# Reshaping a nanobody's loop contacts on a spirochaetal FKBP-type isomerase

## The starting design and how it sits

The target was an FKBP-type peptidyl-prolyl cis-trans isomerase from Spirochaetales, a member of an enzyme family that flips the peptide bond before proline. The binder was a nanobody of 118 residues. All structures and effects reported here came from computation, not from measurement, and real binding may differ.

Target sequence: GTGTKVQAGNTVSVNYKGMFLNGEVFDASDFHGGPFQFQAGAGRVIPGWDQMVLDMKKGEKRIAVLPPELAYGERGAGGVIPPNAFLVFEMELVAIK

Starting nanobody sequence: QVQLVESGGGLVQPGGSLRLSCVDSRSSFSFVSRNWYRQAPGKERELVAALIGRGGTKYADSVKGRFTISRDNAKNTVYLQMRDLKPEDTAVYYCNLVPFLYNDDDPWGQGTQVTVSS

Predicted starting complex, target first:
């Protein structure tokens, strides 16, 4: 993207698709009817998401593979994400603030 | 306080069907997975089915093809339709909300007992 760069503390809106390494989708913003909003750099989301958005500009699309220490770690999530999972996220930063 | 109320359990013969219901008194939760779990005596609670928003589903291998998770948004109710029930499906069934992206804790409900016996 060529737009405004994200700063820590900004509220960002993102479209996303979360997948396992085999391409199976476990979550997507489309499943929820629109983009997800969160405060960048506030530790409210998995660490890899804060790292991604703080390096992004409005309108930018990015794909990243997150190791478990930047995602859900040894615990996983709700029995849907297994322990120690590497995850692939596609993310589009659609709005800042 | 969030309140999840499971219902619909009972005693059923092998091969039978039940539909479990879970009412969430708060209607506004978004970006959560709505999950059913079960716990047999002496075993750990295990995921049975997950409904991730309107589009994503995940099922335990042991129930694929037999159980279906769904939601009625107007009633804030998640259903688990169970068909072709087997004795190994005997357990207390619980529903819960799992926020993948935000930390938000829902307490476990009391669950609903499903007993499959001949």
């Amino acid at each position: 993207g060529t737009g405004t760069k994200v700063q820590a503390g900004n509220t960002v809106s993102v479209n996303y698709k979360g997948m396992f390494l085999n391409g199976e989708v476990f979550d997507a913003s489309d499943f929820h009817g629109g983009p997800f909003q969160f405060q960048a750099g506030a530790g409210r989301v998995i660490p890899g998401w804060d790292q991604m958005v703080l390096d992004m500009k409005k309108g930018e699309k990015r794909i990243a593979v997150l190791p478990p220490e930047l995602a859900y770690g040894e615990r996983g999530a709700g029995g849907v994400i297994p322990p120690n999972a590497f995850l692939v996220f596609e993310m589009e930063l659609v709005a800042i603030k | 306080q969030v309140q999840l109320v499971e219902s619909g359990g009972g005693l059923v013969q092998p091969g039978g069907s039940l539909r479990l219901s879970c009412v969430d008194s708060r209607s506004s939760f978004s970006f959560v997975s709505r999950n059913w779990y079960r716990q047999a005596p002496g075993k750990e609670r295990e995921l049975v089915a997950a409904l991730i928003g309107r589009g994503g589903t995940k099922y335990a291998d042991s129930v694929k093809g037999r159980f279906t998770i769904s939601r009625d948004n107007a009633k804030n109710t998640v259903y688990l339709q169970m068909r072709d029930l087997k004795p190994e499906d005997t357990a207390v069934y619980y529903c819960n909300l799992v926020p993948f992206l935000y930390n938000d804790d829902d307490p476990w409900g009391q669950g609903t007992q499903v007993t499959v016996s001949s």

Both chains are numbered sequentially from their first residue, so nanobody positions do not follow an antibody numbering scheme.

The starting design reached the target with all three of its binding loops and part of its framework. In CDR3, L101 sat among target residues Y16, F36 and W49. Its neighbour F100 lay against D27, A77 and V80, and the F100 backbone hydrogen-bonded to Y72. Y102 rested on F36, and V98 on G78. From CDR1, the binder's F31 covered Y16, H32, P35 and F36 of the target, while the side chain of N35 hydrogen-bonded to the backbone of G78. In CDR2, I52 touched D27 and the target's own F31, and R54 met that F31 backbone to backbone. Framework residues Y37 and L47, with K58 of CDR2, contacted the G78–V80 stretch.

## The CDR3 tip and its surroundings

The first variant, F100R + L101I, changed two adjacent CDR3 residues. Predicted affinity decreased greatly, and the starting design remained the working design. F100 had lain against D27, A77 and V80, and L101 against Y16, F36 and W49. The model could no longer place the variant with confidence, so no new contacts could be read. Putting a charged arginine where an aromatic ring had met A77 and V80 may have contributed, but the two changes were not separated.

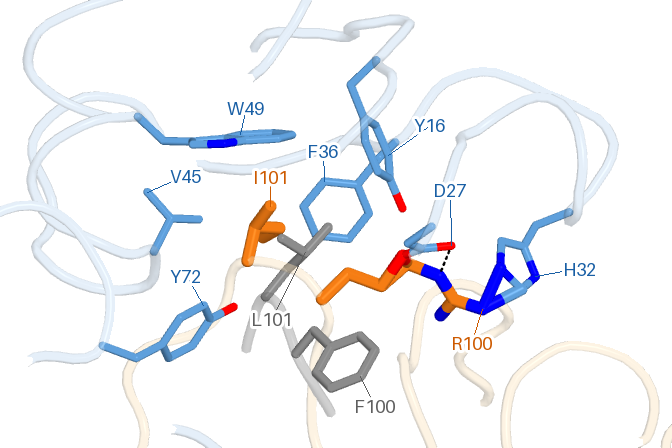
Close-up of F100R + L101I, with the old side chains in gray, the new ones in orange and target residues, including Y16, D27, F36, W49 and Y72, in blue. Dashes in these pictures mark polar contacts in a single prediction; a bond that most other predictions lack is treated as absent in the text.

D106S replaced an acidic residue near the end of CDR3 with a small polar one. The change was computed to be favorable, and S106 was carried forward into the working design. Neither aspartate nor serine made a lasting contact with the target, so the contacts do not explain the gain.

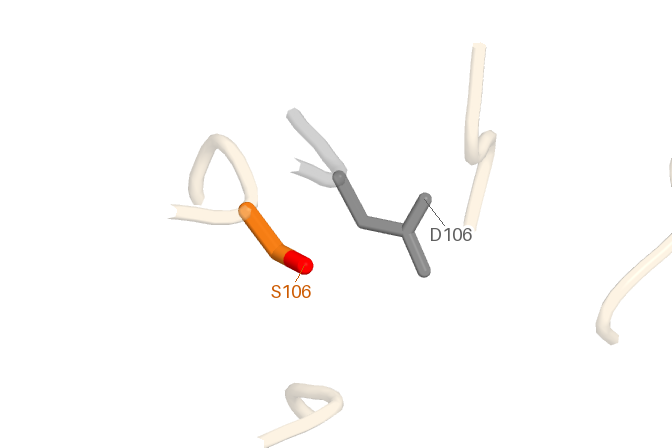
Close-up of D106S, where no target residue is close enough to be drawn.

G55W + V98N paired a change in CDR2 with one in CDR3. Together they were computed to be strongly unfavorable, and the working design was kept. G55 had only grazed the target's F31, whereas V98 had rested on G78. No trustworthy placement was obtained for the variant. One possible reason is that tryptophan was too large for a site that had held glycine, though asparagine in place of the nonpolar valine could equally have mattered.

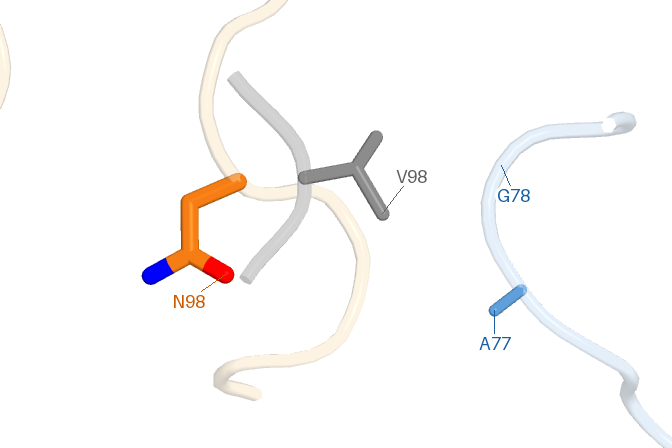
Close-up of V98N, laid onto the pose of the earlier design, with target residues A77 and G78.

V98T + L101I made two modest substitutions in CDR3. Predicted affinity stayed about level, so neither was adopted. T98 still touched G78 and added A77. I101 kept Y16, F36 and W49, reached V45 and F89 as well, and held the backbone hydrogen bond to I46 that L101 made in the working design. Elsewhere, F100 gained F26 and N103 gained hydrogen bonds to G43 and R44, while K58 lost V80. Isoleucine is about as large and as greasy as leucine, which probably explains why the pocket accepted it.

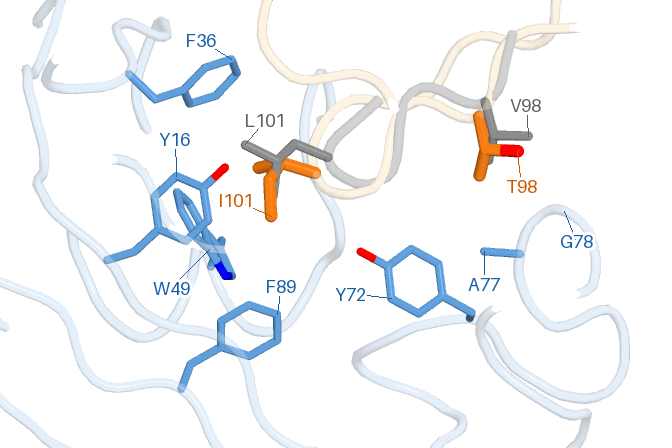
Close-up of V98T + L101I, with target residues including Y16, F36, W49, A77, G78 and F89.

## CDR1 and CDR2 around the target's F31

F31R exchanged the large aromatic residue of CDR1 for a charged one. Predicted affinity decreased, and F31 was retained. The phenylalanine had covered Y16, H32, P35 and F36. The arginine kept H32 and F36 and hydrogen-bonded through its side chain to the backbone of G34 and P35, but its packing against Y16 and P35 was gone. N103 also picked up hydrogen bonds to G43, R44 and V45. The extra polar contacts apparently did not make up for the lost aromatic cover.

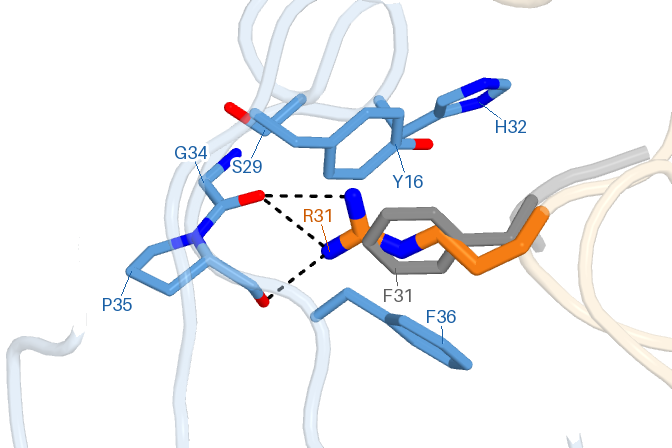
Close-up of F31R, with target residues Y16, S29, H32, G34, P35 and F36.

I52Y + G56D altered two CDR2 positions. The pair was computed to be highly unfavorable and was not carried forward. I52 had touched D27 and the target's F31, and G56 had made only slight contact with that same phenylalanine. With both changes in place, the model gave no dependable position for the loop. The added negative charge of D56, in a region that includes the target's D27, may have been unhelpful, but the variant cannot separate it from the larger tyrosine.

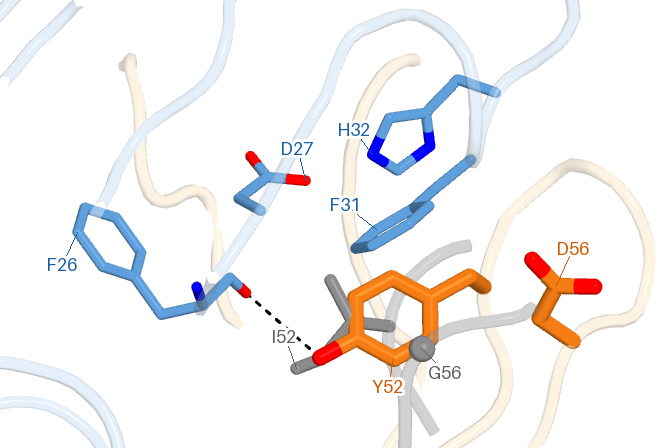
Close-up of I52Y + G56D, with target residues F26, D27, F31 and H32.

I52L + G55L placed two leucines in the same loop. Predicted affinity decreased, leaving the working design as it was. L52 moved away from D27 and F31 to F26 and V80, and L55 found no lasting partner on the target. N103 gained hydrogen bonds to G43 and R44. The likeliest reading is that the loop lost its hold on the target's F31, although the share of each change is unknown.

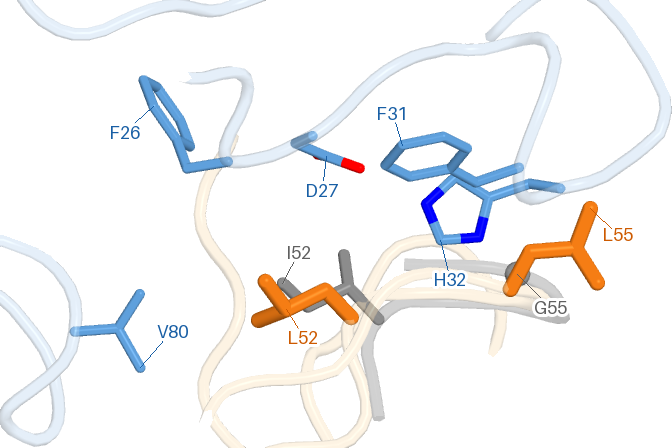
Close-up of I52L + G55L, with target residues F26, D27, F31, H32 and V80.

G55V + G56K gave side chains to two neighbouring glycines in CDR2. Predicted affinity increased, and both changes entered the working design. Each glycine had scarcely reached the target's F31; V55 and K56 both lay against it. K58 lost its contact with V80. The added nonpolar surface, from valine and from the carbon chain of lysine, plausibly suited the exposed aromatic ring. The two changes were made together, so neither can be credited alone.

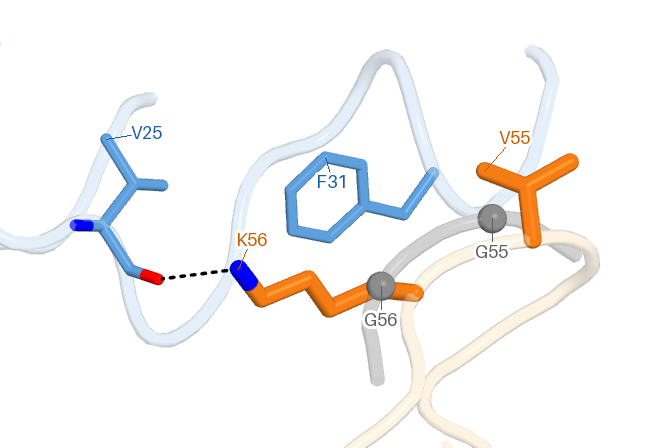
Close-up of G55V + G56K, with target residues V25 and F31.

## The L101 pocket and the loop that frames it

L101G + D105A removed one nonpolar and one acidic side chain from CDR3. The combination was computed to be unfavorable, and the working design stood. L101 had filled the space between Y16, F36 and W49; G101 kept only backbone hydrogen bonds, to I46 and Y72. F100 lost A77 and its own backbone link to Y72, while the binder's F31 gained S29. D105 had no lasting contact before or after its change. The emptied pocket is a reasonable explanation for the loss.

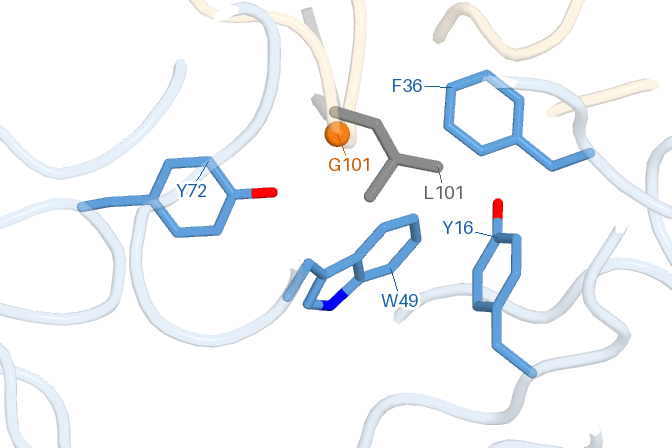
Close-up of L101G, with target residues Y16, F36, W49 and Y72.

P99R + L101G tested the glycine beside a new positive charge. Predicted affinity decreased, so neither change was kept. R99 had no steady contact with the target, just like the proline before it. G101 again lost Y16, F36 and W49 and held on through its backbone to I46 and Y72. D105 formed a salt bridge with the target's R75, but N35 lost its hydrogen bond to G78, and F100 lost the one to Y72. Once more, the missing leucine side chain offers a likely reason, though not a proven one.

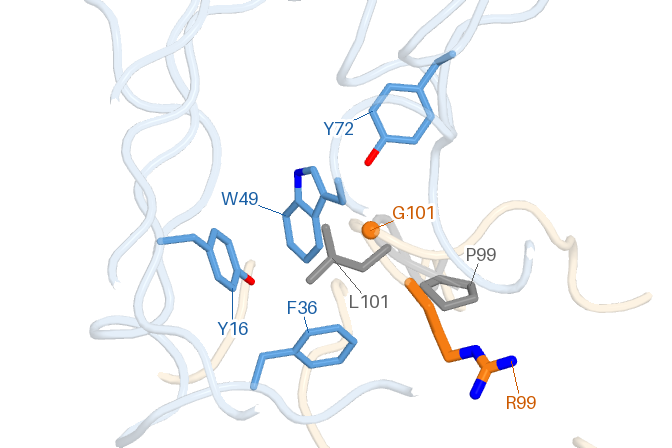
Close-up of P99R + L101G, with target residues Y16, F36, W49 and Y72.

R54Y + L101I joined a CDR2 change to a conservative one in CDR3. The result was computed to be neutral, and the working design was not replaced. Y54 kept the backbone-to-backbone hydrogen bond with the target's F31 and added contact with H32. I101 covered Y16, F36 and W49 and extended to V45 and F89, and N103 gained R44. More contacts did not mean higher predicted affinity here. Because position 54 was held by its backbone, its side chain may have had room to vary.

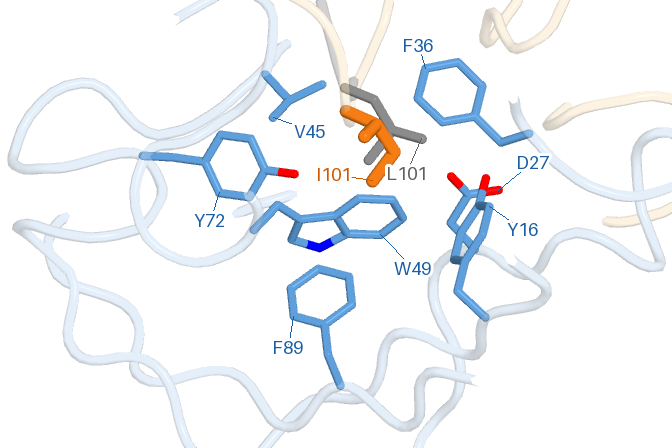
Close-up of L101I, with target residues including Y16, F36, V45, W49 and F89.

L101G was then examined alone. Predicted affinity decreased, and L101 stayed. Where leucine had packed against Y16, F36 and W49, glycine made only faint contact with R44, V45, I46 and Y72. With no second change present, the loss belonged to this position, and the missing nonpolar side chain is its most likely cause.

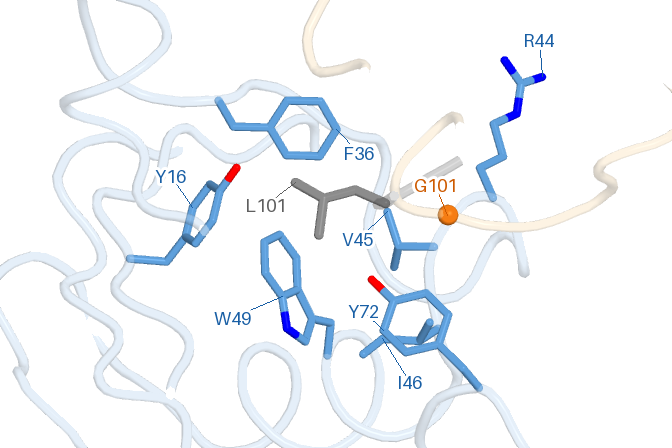
Close-up of L101G, with target residues including Y16, F36, V45, I46 and W49.

N103P swapped a polar CDR3 residue for a rigid one. Predicted affinity was practically unchanged, and asparagine remained. N103 had brushed G43 and R44; P103 did the same and came near V45. So slight a contact before and after probably left little to gain or lose.

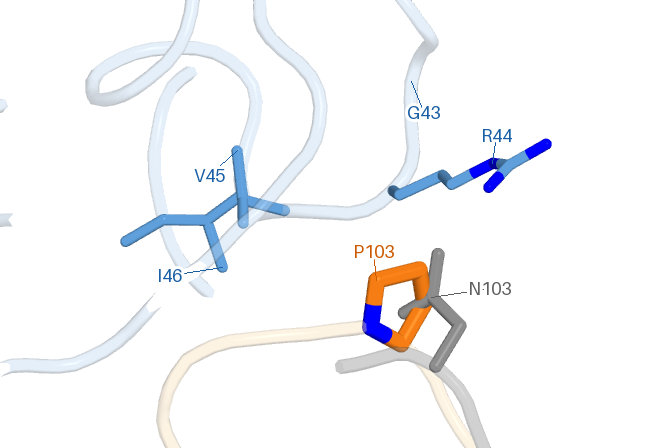
Close-up of N103P, with target residues G43, R44, V45 and I46.

## Loop edges beside F31 and F36 of the target

K56Y + Y102K changed CDR2 and CDR3 at once. Predicted affinity decreased, and K56 and Y102 were both retained. Y56 still lay against the target's F31, and its side chain hydrogen-bonded to the backbone of V25. I52 gained contact with F31 while V55 lost it. K102 stayed on F36, as the tyrosine had. These contacts were largely traded one for another and do not clearly explain the decline.

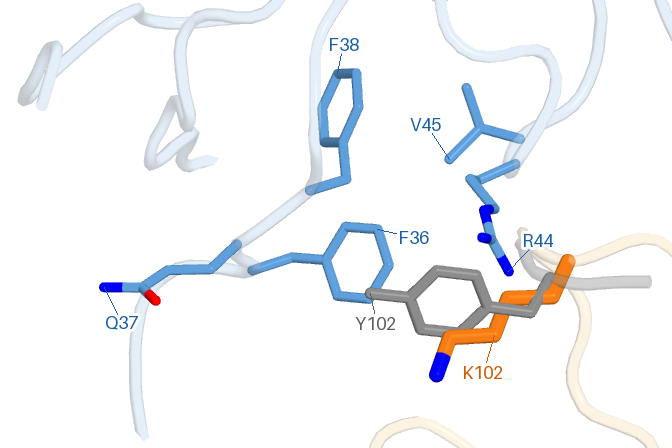
Close-up of Y102K, with target residues F36, Q37, F38, R44 and V45.

R54G + Y102W trimmed one side chain and enlarged another. Predicted affinity held roughly steady, and the working design was unaltered. G54 preserved the backbone hydrogen bond with the target's F31. W102 spread from F36 onto F38, R44 and V45; nearby, F100 gained I81, L101 gained F89 and N103 gained R44. The wider aromatic surface brought no net computed benefit, although a gain from one change could have hidden a loss from the other.

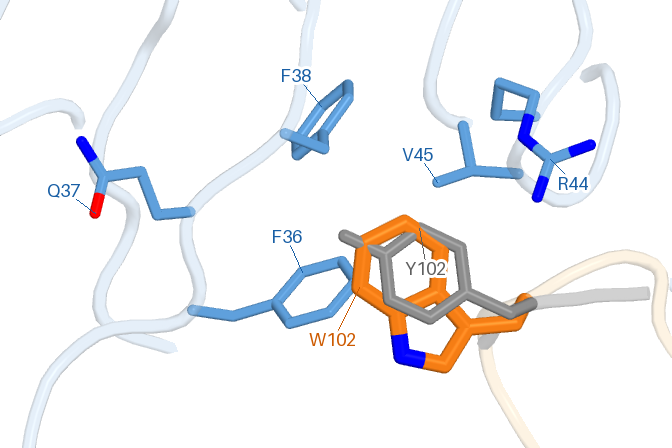
Close-up of Y102W, with target residues F36, Q37, F38, R44 and V45.

F31W + F100Y replaced two aromatic residues with other aromatics, in CDR1 and CDR3. The pair was computed to be severely unfavorable and was set aside. W31 kept all the contacts of F31 and added S29 and G34. Y100 kept A77, V80 and the backbone hydrogen bond to Y72 but lost D27, and N103 gained a hydrogen bond to V45. So small a loss of contact does not account for so large an effect.

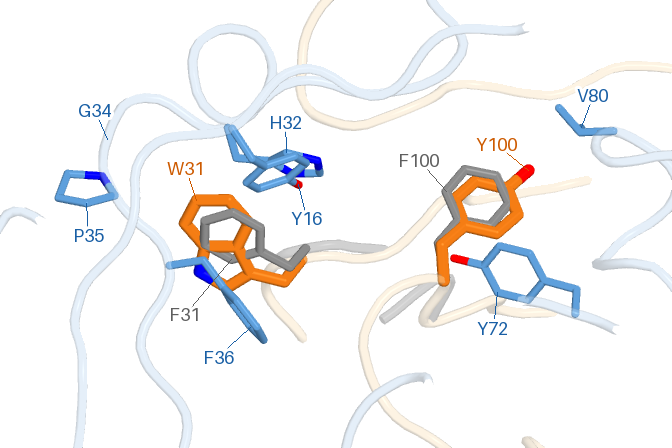
Close-up of F31W + F100Y, with target residues including Y16, H32, P35, F36, Y72 and V80.

P99R + Y102R introduced two arginines into CDR3. Predicted affinity increased greatly, and both were carried into the working design. R102 stayed on F36, as Y102 had, and its side chain added a hydrogen bond to the backbone of R44. R99 made no lasting contact. F100 gained I81 and N103 gained Y72, while N35 lost its hydrogen bond to G78. Arginine's ability to pack and hydrogen-bond at once may have helped at position 102, but the contribution of R99 remains unresolved.

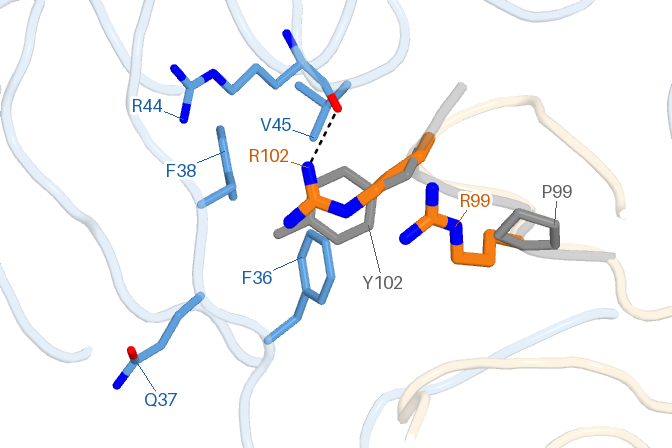
Close-up of P99R + Y102R, with target residues F36, Q37, F38, R44 and V45.

G53L put a bulky side chain on a CDR2 glycine. The change was computed to be strongly unfavorable, and G53 was kept. The glycine had skimmed the target's F31 and H32. With leucine there, the model lost confidence in the placement altogether. Added bulk at a position already close to the target is a plausible cause.

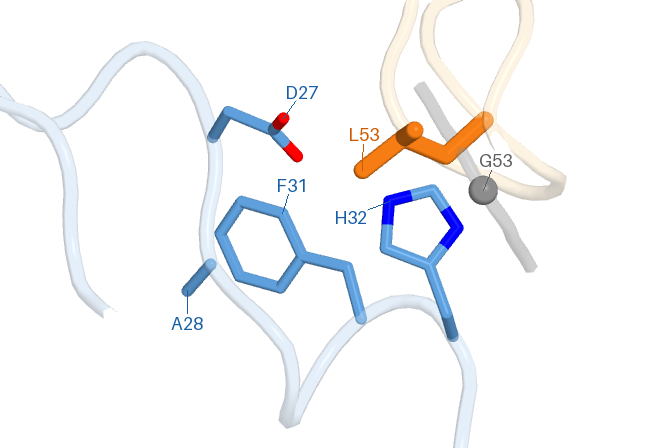
Close-up of G53L, with target residues D27, A28, F31 and H32.

N35G + L101E removed a polar side chain from CDR1 and put an acidic one in the CDR3 pocket. Predicted affinity fell sharply, and the working design was retained. E101 kept F36, W49 and the backbone bond to I46 but lost Y16. G35 gave up the faint contacts of N35 with G78 and V80. The binder's F31 came away from Y16, P35 and F36, leaving a backbone hydrogen bond to H32, while K56 and F100 gained F26. A negative charge is a poor match for a largely nonpolar pocket, which may explain part of the drop.

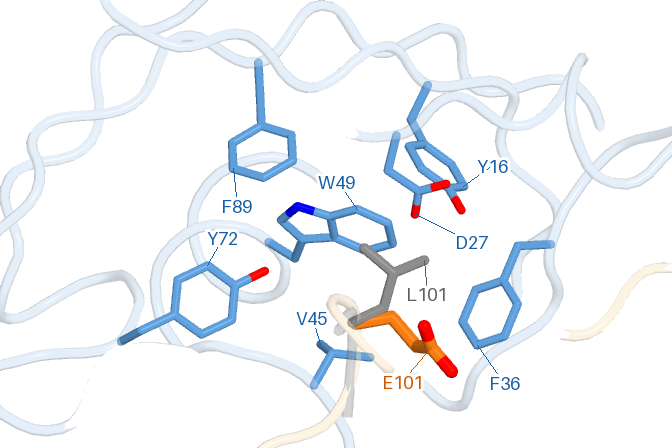
Close-up of L101E, with target residues including Y16, F36, V45, W49 and F89.

## What this target wants from a binder

The best design overall carried D106S, G55V + G56K and P99R + Y102R, and its predicted affinity was far above that of the starting design.

Final nanobody sequence: QVQLVESGGGLVQPGGSLRLSCVDSRSSFSFVSRNWYRQAPGKERELVAALIGRVKTKYADSVKGRFTISRDNAKNTVYLQMRDLKPEDTAVYYCNLVRFLRNDDSPWGQGTQVTVSS

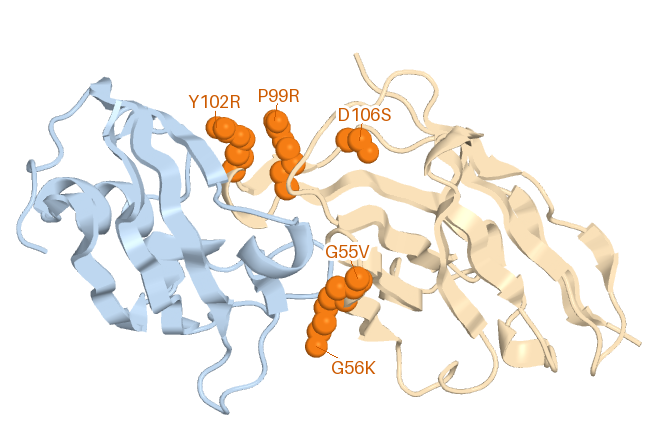
The whole final complex, with the target in pale blue, the binder in pale orange and the side chains that differ from the start as orange spheres.

The predictions favor a nonpolar, branched side chain at 101, set among Y16, F36 and W49. Leucine served best, and isoleucine was tolerated in two of its three pairings. Glycine was unfavorable even alone, and glutamate did badly alongside N35G. Phenylalanine is favored at 100 and 31. Arginine at 31 was unfavorable by itself; the other replacements at these two positions also failed, but only in pairs.

In CDR2, the predictions favor glycine at 53 and the V55 and K56 pair against the target's F31. Tryptophan or leucine at 55, and aspartate or tyrosine at 56, came only in unfavorable pairs, as did both replacements of I52. Position 54 appeared more permissive, since its backbone made the steady contact.

At the F36 edge, R102 is favored together with R99, whose own role is unclear. Tryptophan at 102 was neutral in its pair, and lysine appeared only in an unfavorable one. Serine at 106 is also favored, for reasons the contacts do not show. The main things to avoid are an empty or charged 101 pocket, a charge in place of F31, and bulk at 53.